The starting design is a 71-residue minibinder modelled against Pcc1, an archaeal protein annotated as a transcription factor. Its second strand pairs with a target strand, while its third helix lies across the target's helices and sheet. All structures and binding outcomes here are computed, not measured.

Target sequence: MIILAEFEFDLGTISRIIYESLLPELEEEYQRTRSTLRLEQDTLILNVEADDLVSMRAALNGWLRLVKISCEMTSMHKL

Starting design: QEAVIEFSSEEIKDLNPEEIPELAEKKVEEEEEVEASKGAVAFFLFDVVLDILPLLFTLGSGNVKFRIRIQ

Backbone model:
Amino acid sequence: MIILAEFEFDLGTISRIIYESLLPELEEEYQRTRSTLRLEQDTLILNVEADDLVSMRAALNGWLRLVKISCEMTSMHKL
Amino acid sequence: QEAVIEFSSEEIKDLNPEEIPELAEKKVEEEEEVEASKGAVAFFLFDVVLDILPLLFTLGSGNVKFRIRIQ
Repeated sequence: MIILAEFEFDLGTISRIIYESLLPELEEEYQRTRSTLRLEQDTLILNVEADDLVSMRAALNGWLRLVKISCEMTSMHKL
Repeated sequence: QEAVIEFSSEEIKDLNPEEIPELAEKKVEEEEEVEASKGAVAFFLFDVVLDILPLLFTLGSGNVKFRIRIQ
């Protein structure tokens, strides 16, 4: 089984800041998952590939938490 | 040959927690190509939606769409 997840985060003007904050996280690999991150205008696009639902769930939990934290940190420190 | 399941923040942001499992199950039942356990896929989707909701509150006016492909 191969599972592919694609997320489109429409973040508006902070999109580049969030994208740049998350790029270093691509250097870490969990169990049989591969992730890519790209920026298209104001939309951050995350793609994850995993061999099973458990691995996908863990990867997405991590990514979604990081996106949320980055957004929170960005709104705290600048406009 | 492959199942494709899609969600948008517009369809999940106003749901009660009790409605999320129902939406996840409906999405899986609508997809005939799901050959894995439909219960496991529905639970997975439910968990993903639960992770998205706090993000939507943080974003305010932002939007999220996601798509799951199972091959």

The binder's Phe44, Val48, Ile52 and Leu55 form a hydrophobic stripe facing the target. Each variant makes substitutions in the baseline, the best binder so far.

## Variant 1

Q: Ala40 grazes target Leu53, and Val48 rests on target Phe7. Is binding better or worse after A40M/V48P?

A: Far worse, the prediction says. Neither new residue holds a contact, and the binder shifts. Proline probably distorts the helix, though Met40 may contribute.

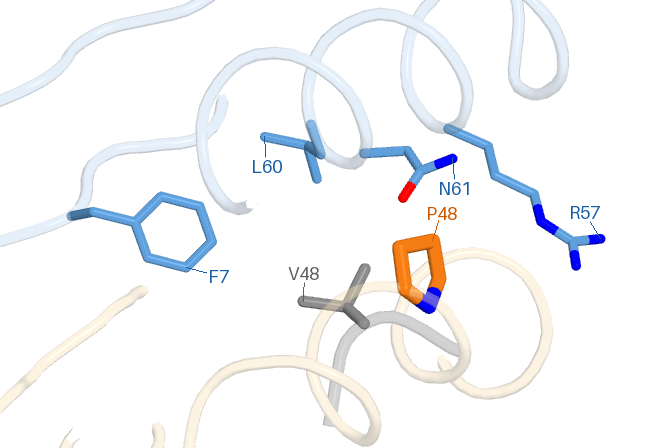
V48P near target Phe7, Arg57, Leu60 and Asn61, with the old side chain gray, the new one orange and target residues blue. Each close-up shows one of several predicted models, with close polar atoms joined by dashes; the text goes by what most predictions agree on, which may be fewer bonds.

## Variant 2

Q: Asn63 makes a backbone hydrogen bond with target Asp10, and Phe66 meets target Phe7. True or false: N63Y/F66V binds about as well as the baseline?

A: False; predicted binding is worse. Both contacts survive and Tyr63 leans on Asp10, but the binder's helix loses some contacts. The local packing offers no clear explanation.

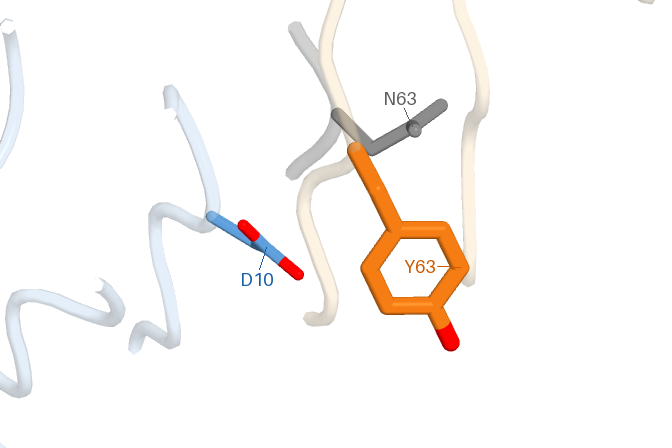
N63Y beside target Asp10.

## Variant 3

Q: Phe44 nestles among target Leu53, Met56, Arg57 and Leu60, Asp47 forms a salt bridge with that arginine, and Asn63 pairs with target Asp10. Does F44E/D47Y/N63Y compromise binding?

A: Yes, severely, in the model. Tyr63 stays paired, but Glu44 reaches only Leu53, Tyr47 has no stable partner, and the binder moves. Putting charge in a greasy pocket while removing a salt bridge is probably costly.

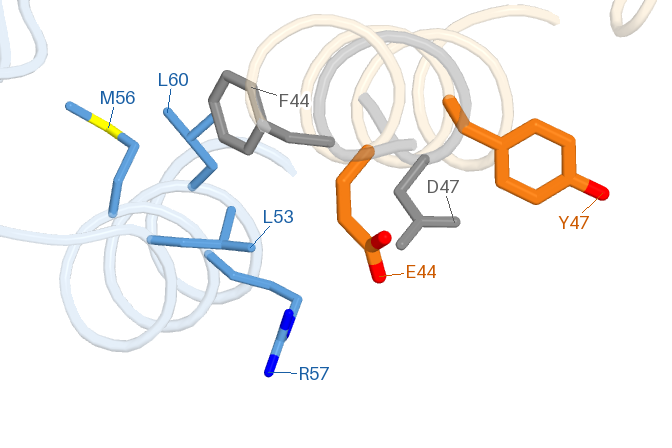
F44E/D47Y with target Leu53, Met56, Arg57 and Leu60.

## Variant 4

Q: Phe66 touches target Phe7, and Arg69 lies against target Leu4, their backbones bonded. Would F66T/R69T help or hurt?

A: It is predicted to help, and becomes the baseline. The threonines preserve those contacts. Their branched side chains favor strands and may steady the pairing, though neither can be credited alone.

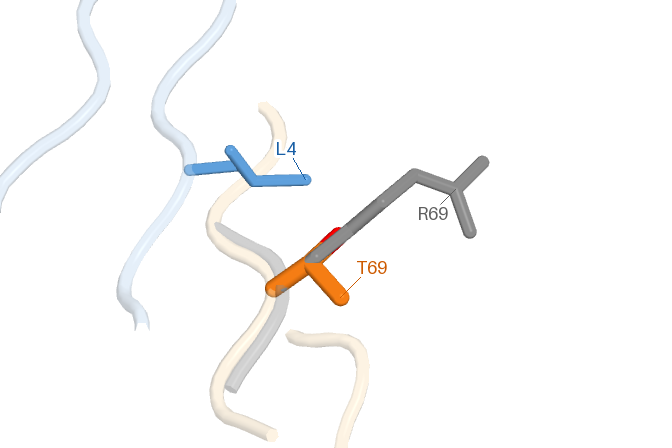
R69T beside target Leu4.

## Variant 5

Q: Val64, Ile68 and Thr69 sit against target Phe9, Ala5 and Leu4, respectively. Would V64M/I68V/T69W disrupt binding?

A: Yes, computed binding drops sharply. Met64 adds target Phe7 and Trp69 adds target Glu6, but binder Asp51 leaves target Asn61 and Leu64. Extra bulk on the strand may unsettle the helix.

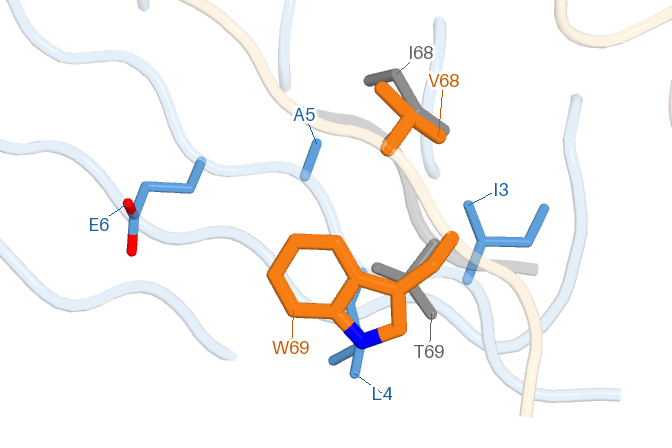
T69W/I68V with target Ile3, Leu4, Ala5 and Glu6.

## Variant 6

Q: Loop residue Glu35 has no lasting target contact, while Leu59 in the helix meets target Leu11 and Cys71. Would E35K/L59A tighten or loosen the grip?

A: Neither, by prediction, so the baseline stays. Lys35 remains unengaged, and Ala59 only brushes target Leu11, Ile14 and Cys71. The leucine's bulk seems dispensable.

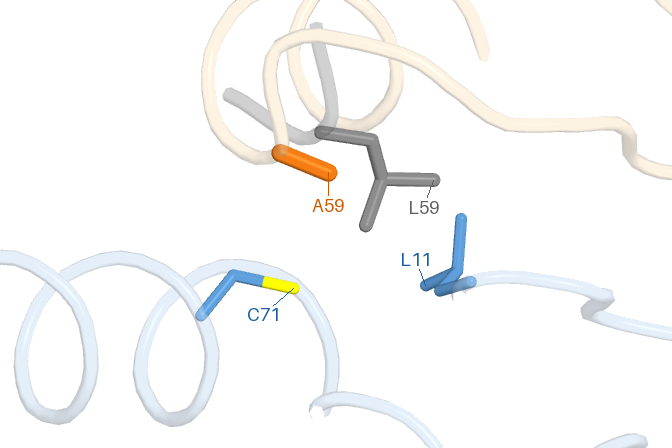
L59A near target Leu11 and Cys71.

## Variant 7

Q: Thr69 contacts target Leu4, and Ile70 target Met1. Is binding better or worse after T69S/I70V?

A: Much worse, as modelled. Ser69 keeps the backbone bond but loses its packing, while Val70 adds target Ile3. Binder Phe44 and Val48 also lose contacts, suggesting that the strand helps seat the helix.

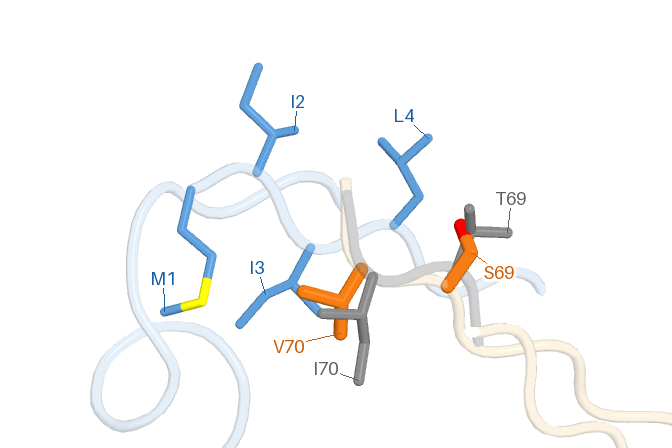
T69S/I70V with target Met1, Ile2, Ile3 and Leu4.

## Variant 8

Q: Asp47, Pro54 and Ile68 engage target Arg57, Lys68 and Ala5, respectively. True or false: D47S/P54E/I68S roughly matches the baseline?

A: False; expected binding is far worse. The binder cannot be placed reliably, so its new contacts are unknown. Losing a salt bridge and a hydrophobic strand residue could both matter.

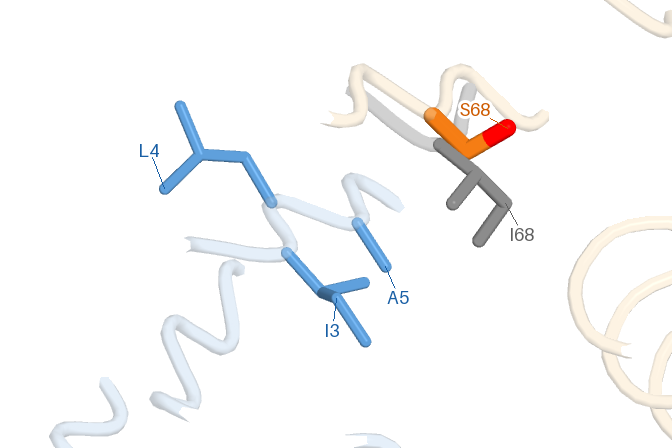
I68S with target Ile3, Leu4 and Ala5.

## Variant 9

Q: Phe44 fills its pocket, Leu59 touches target Leu11 and Cys71, and Arg67 pairs with target Glu6 through the backbone. Does F44Y/L59M/R67L compromise binding?

A: Yes, the predicted loss is large. The binder shifts, with Tyr44 hydrogen-bonding to target Arg57 but leaving target Met56 and Leu60. Met59 keeps only Cys71, and Leu67 stays paired. The pocket may resist a hydroxyl, and the charge at 67 may be missed.

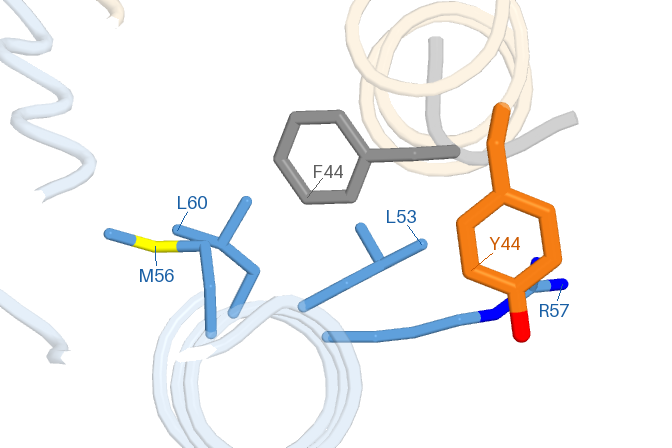
F44Y among target Leu53, Met56, Arg57 and Leu60.

## Variant 10

Q: Phe44 occupies the same pocket, while Asn63 and Ile68 lie against target Asp10 and Ala5. Would F44L/N63D/I68F help or hurt?

A: It hurts predicted binding. Leu44 misses target Leu53 and Leu60, although Phe68 now reaches the latter. Leucine may underfill the pocket, and Asp63 may repel Asp10.

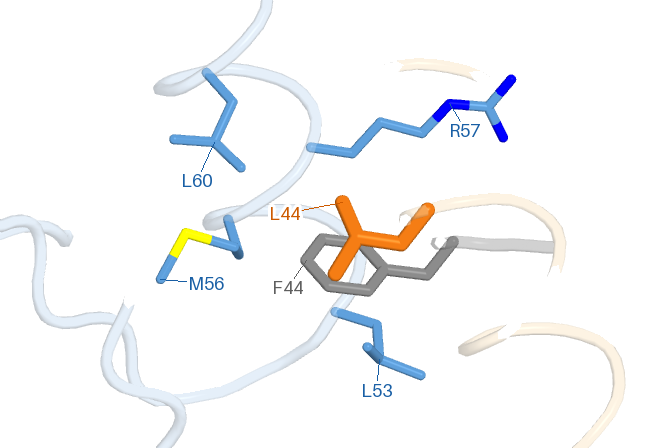
F44L among target Leu53, Met56, Arg57 and Leu60.

## Variant 11

Q: Asn63 and Arg67 pair with target Asp10 and Glu6. Would N63Q/R67L disrupt binding?

A: Yes, badly, according to the calculation. Both backbone bonds persist, and only the packing against Asp10 disappears. The contacts explain little, but positive charge near the target's acidic strand may matter.

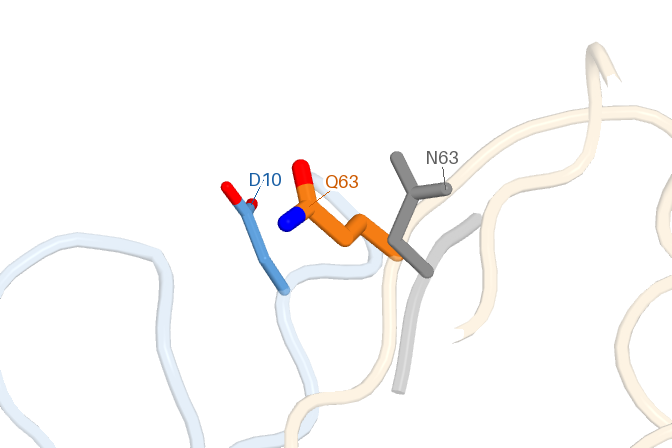
N63Q beside target Asp10.

## Variant 12

Q: Ala24 in the second helix has no stable target contact, Ala40 skims target Leu53, and Asn63 meets target Asp10. Would A24L/A40D/N63G tighten or loosen the grip?

A: It tightens the modelled grip and becomes the baseline. Leu24 stays off the interface, Asp40 still skims Leu53, and Gly63 keeps the backbone bond. No new contact explains the gain, which might come from the binder's own fold.

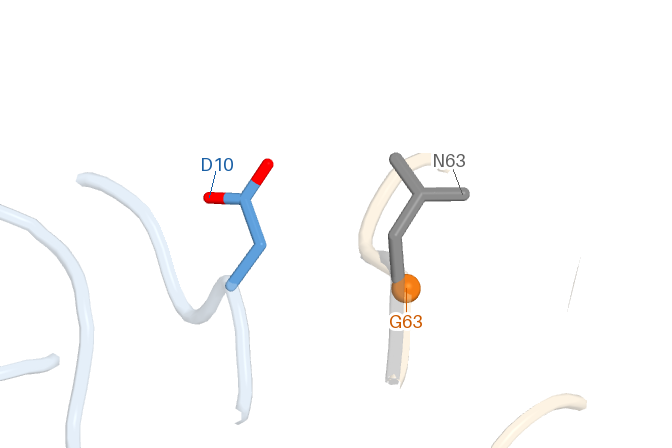
N63G beside target Asp10.

## Variant 13

Q: Phe44 holds its pocket, Leu55 touches target Phe9, Val67 and Lys68, and Thr58 meets target Cys71 and Glu72. Is binding better or worse after F44L/L55I/T58A?

A: Worse, in the prediction. Leu44 misses target Leu60, Ile55 trades Phe9 and Val67 for Cys71, and Ala58 disengages. Thinner packing along the helix is the likely cause.

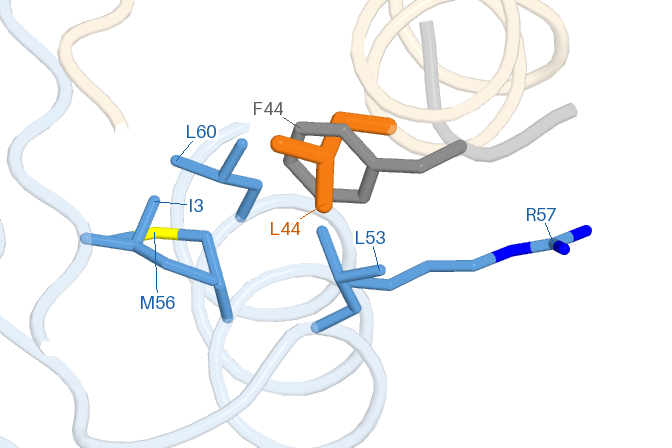
F44L with target Ile3, Leu53, Met56, Arg57 and Leu60.

## Variant 14

Q: Asp47 bridges to target Arg57, and Arg67 pairs with target Glu6. True or false: D47E/R67K and the baseline bind about equally?

A: True, as computed, and the baseline stays. Glu47 retains the salt bridge and Lys67 the backbone bond. Conserving the charges seems sufficient.

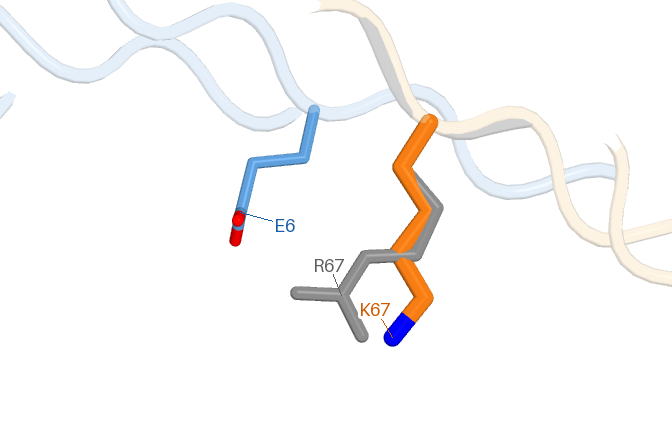
R67K beside target Glu6.

## Variant 15

Q: Val41 in the helix brushes target Leu53, and Arg67 sits opposite target Glu6. Does V41T/R67I compromise binding?

A: Yes, predicted binding falls steeply. Thr41 and Ile67 keep those contacts, so the lost positive charge is again a suspect, though its effect is not isolated.

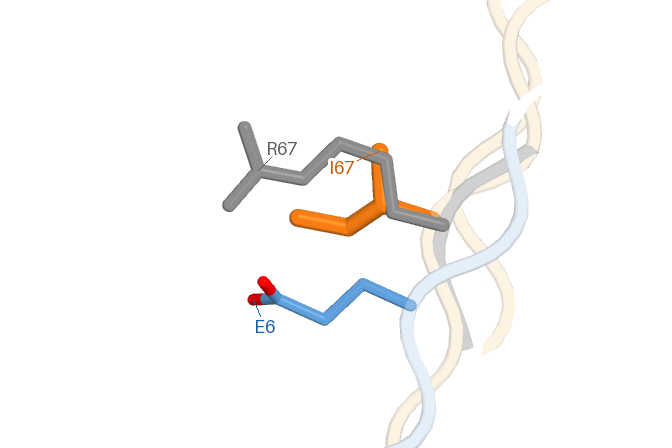
R67I beside target Glu6.

## Variant 16

Q: The binder's helical Phe57 has no steady target partner, while Arg67 and Gln71 pair with target Glu6 and Ile2. Would F57K/R67K/Q71N help or hurt?

A: Neither, really, in the model, so it is not kept. Lys57 is likewise unengaged, and Lys67 and Asn71 preserve the backbone bonds, probably leaving the interface much as it is.

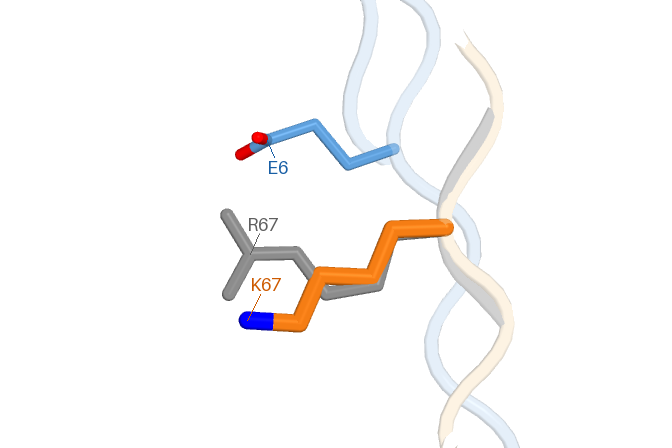
R67K opposite target Glu6.

## What the target wants

The best design is variant 12, carrying A24L/A40D/N63G/F66T/R69T. It is predicted to bind far better than the start, with a confidently modelled interface.

Final design: QEAVIEFSSEEIKDLNPEEIPELLEKKVEEEEEVEASKGDVAFFLFDVVLDILPLLFTLGSGGVKTRITIQ

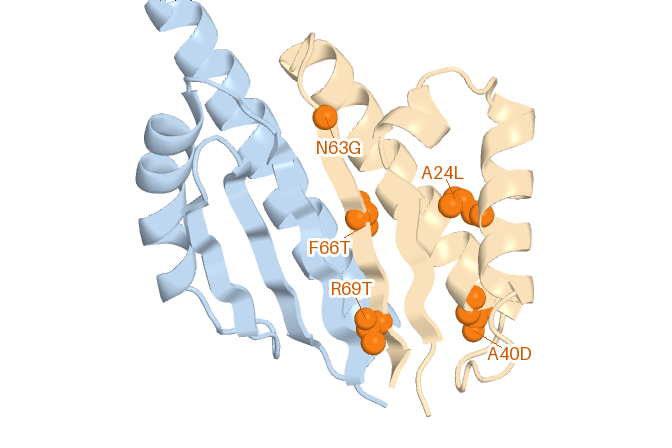
The final complex, with the target pale blue, the binder pale orange and side chains changed from the start as orange spheres.

Along the binder's helix, the predictions favor phenylalanine at 44 and hydrophobic side chains at 48, 52 and 55. They also favor an acid at 47 for target Arg57, and the best design keeps Asp51 bonded to target Asn61. Every variant replacing Phe44 fares worse, as does the one with proline at 48, while position 59 tolerates alanine.

Along the binder's strand, they favor backbone pairing from 63 to 71, with threonines at 66 and 69, isoleucine at 68, and arginine or lysine at 67. Glycine is accommodated at 63. Hydrophobic residues at 67, and serine or tryptophan at 69, look best avoided. Because every variant combines substitutions, these preferences for individual positions remain inferences.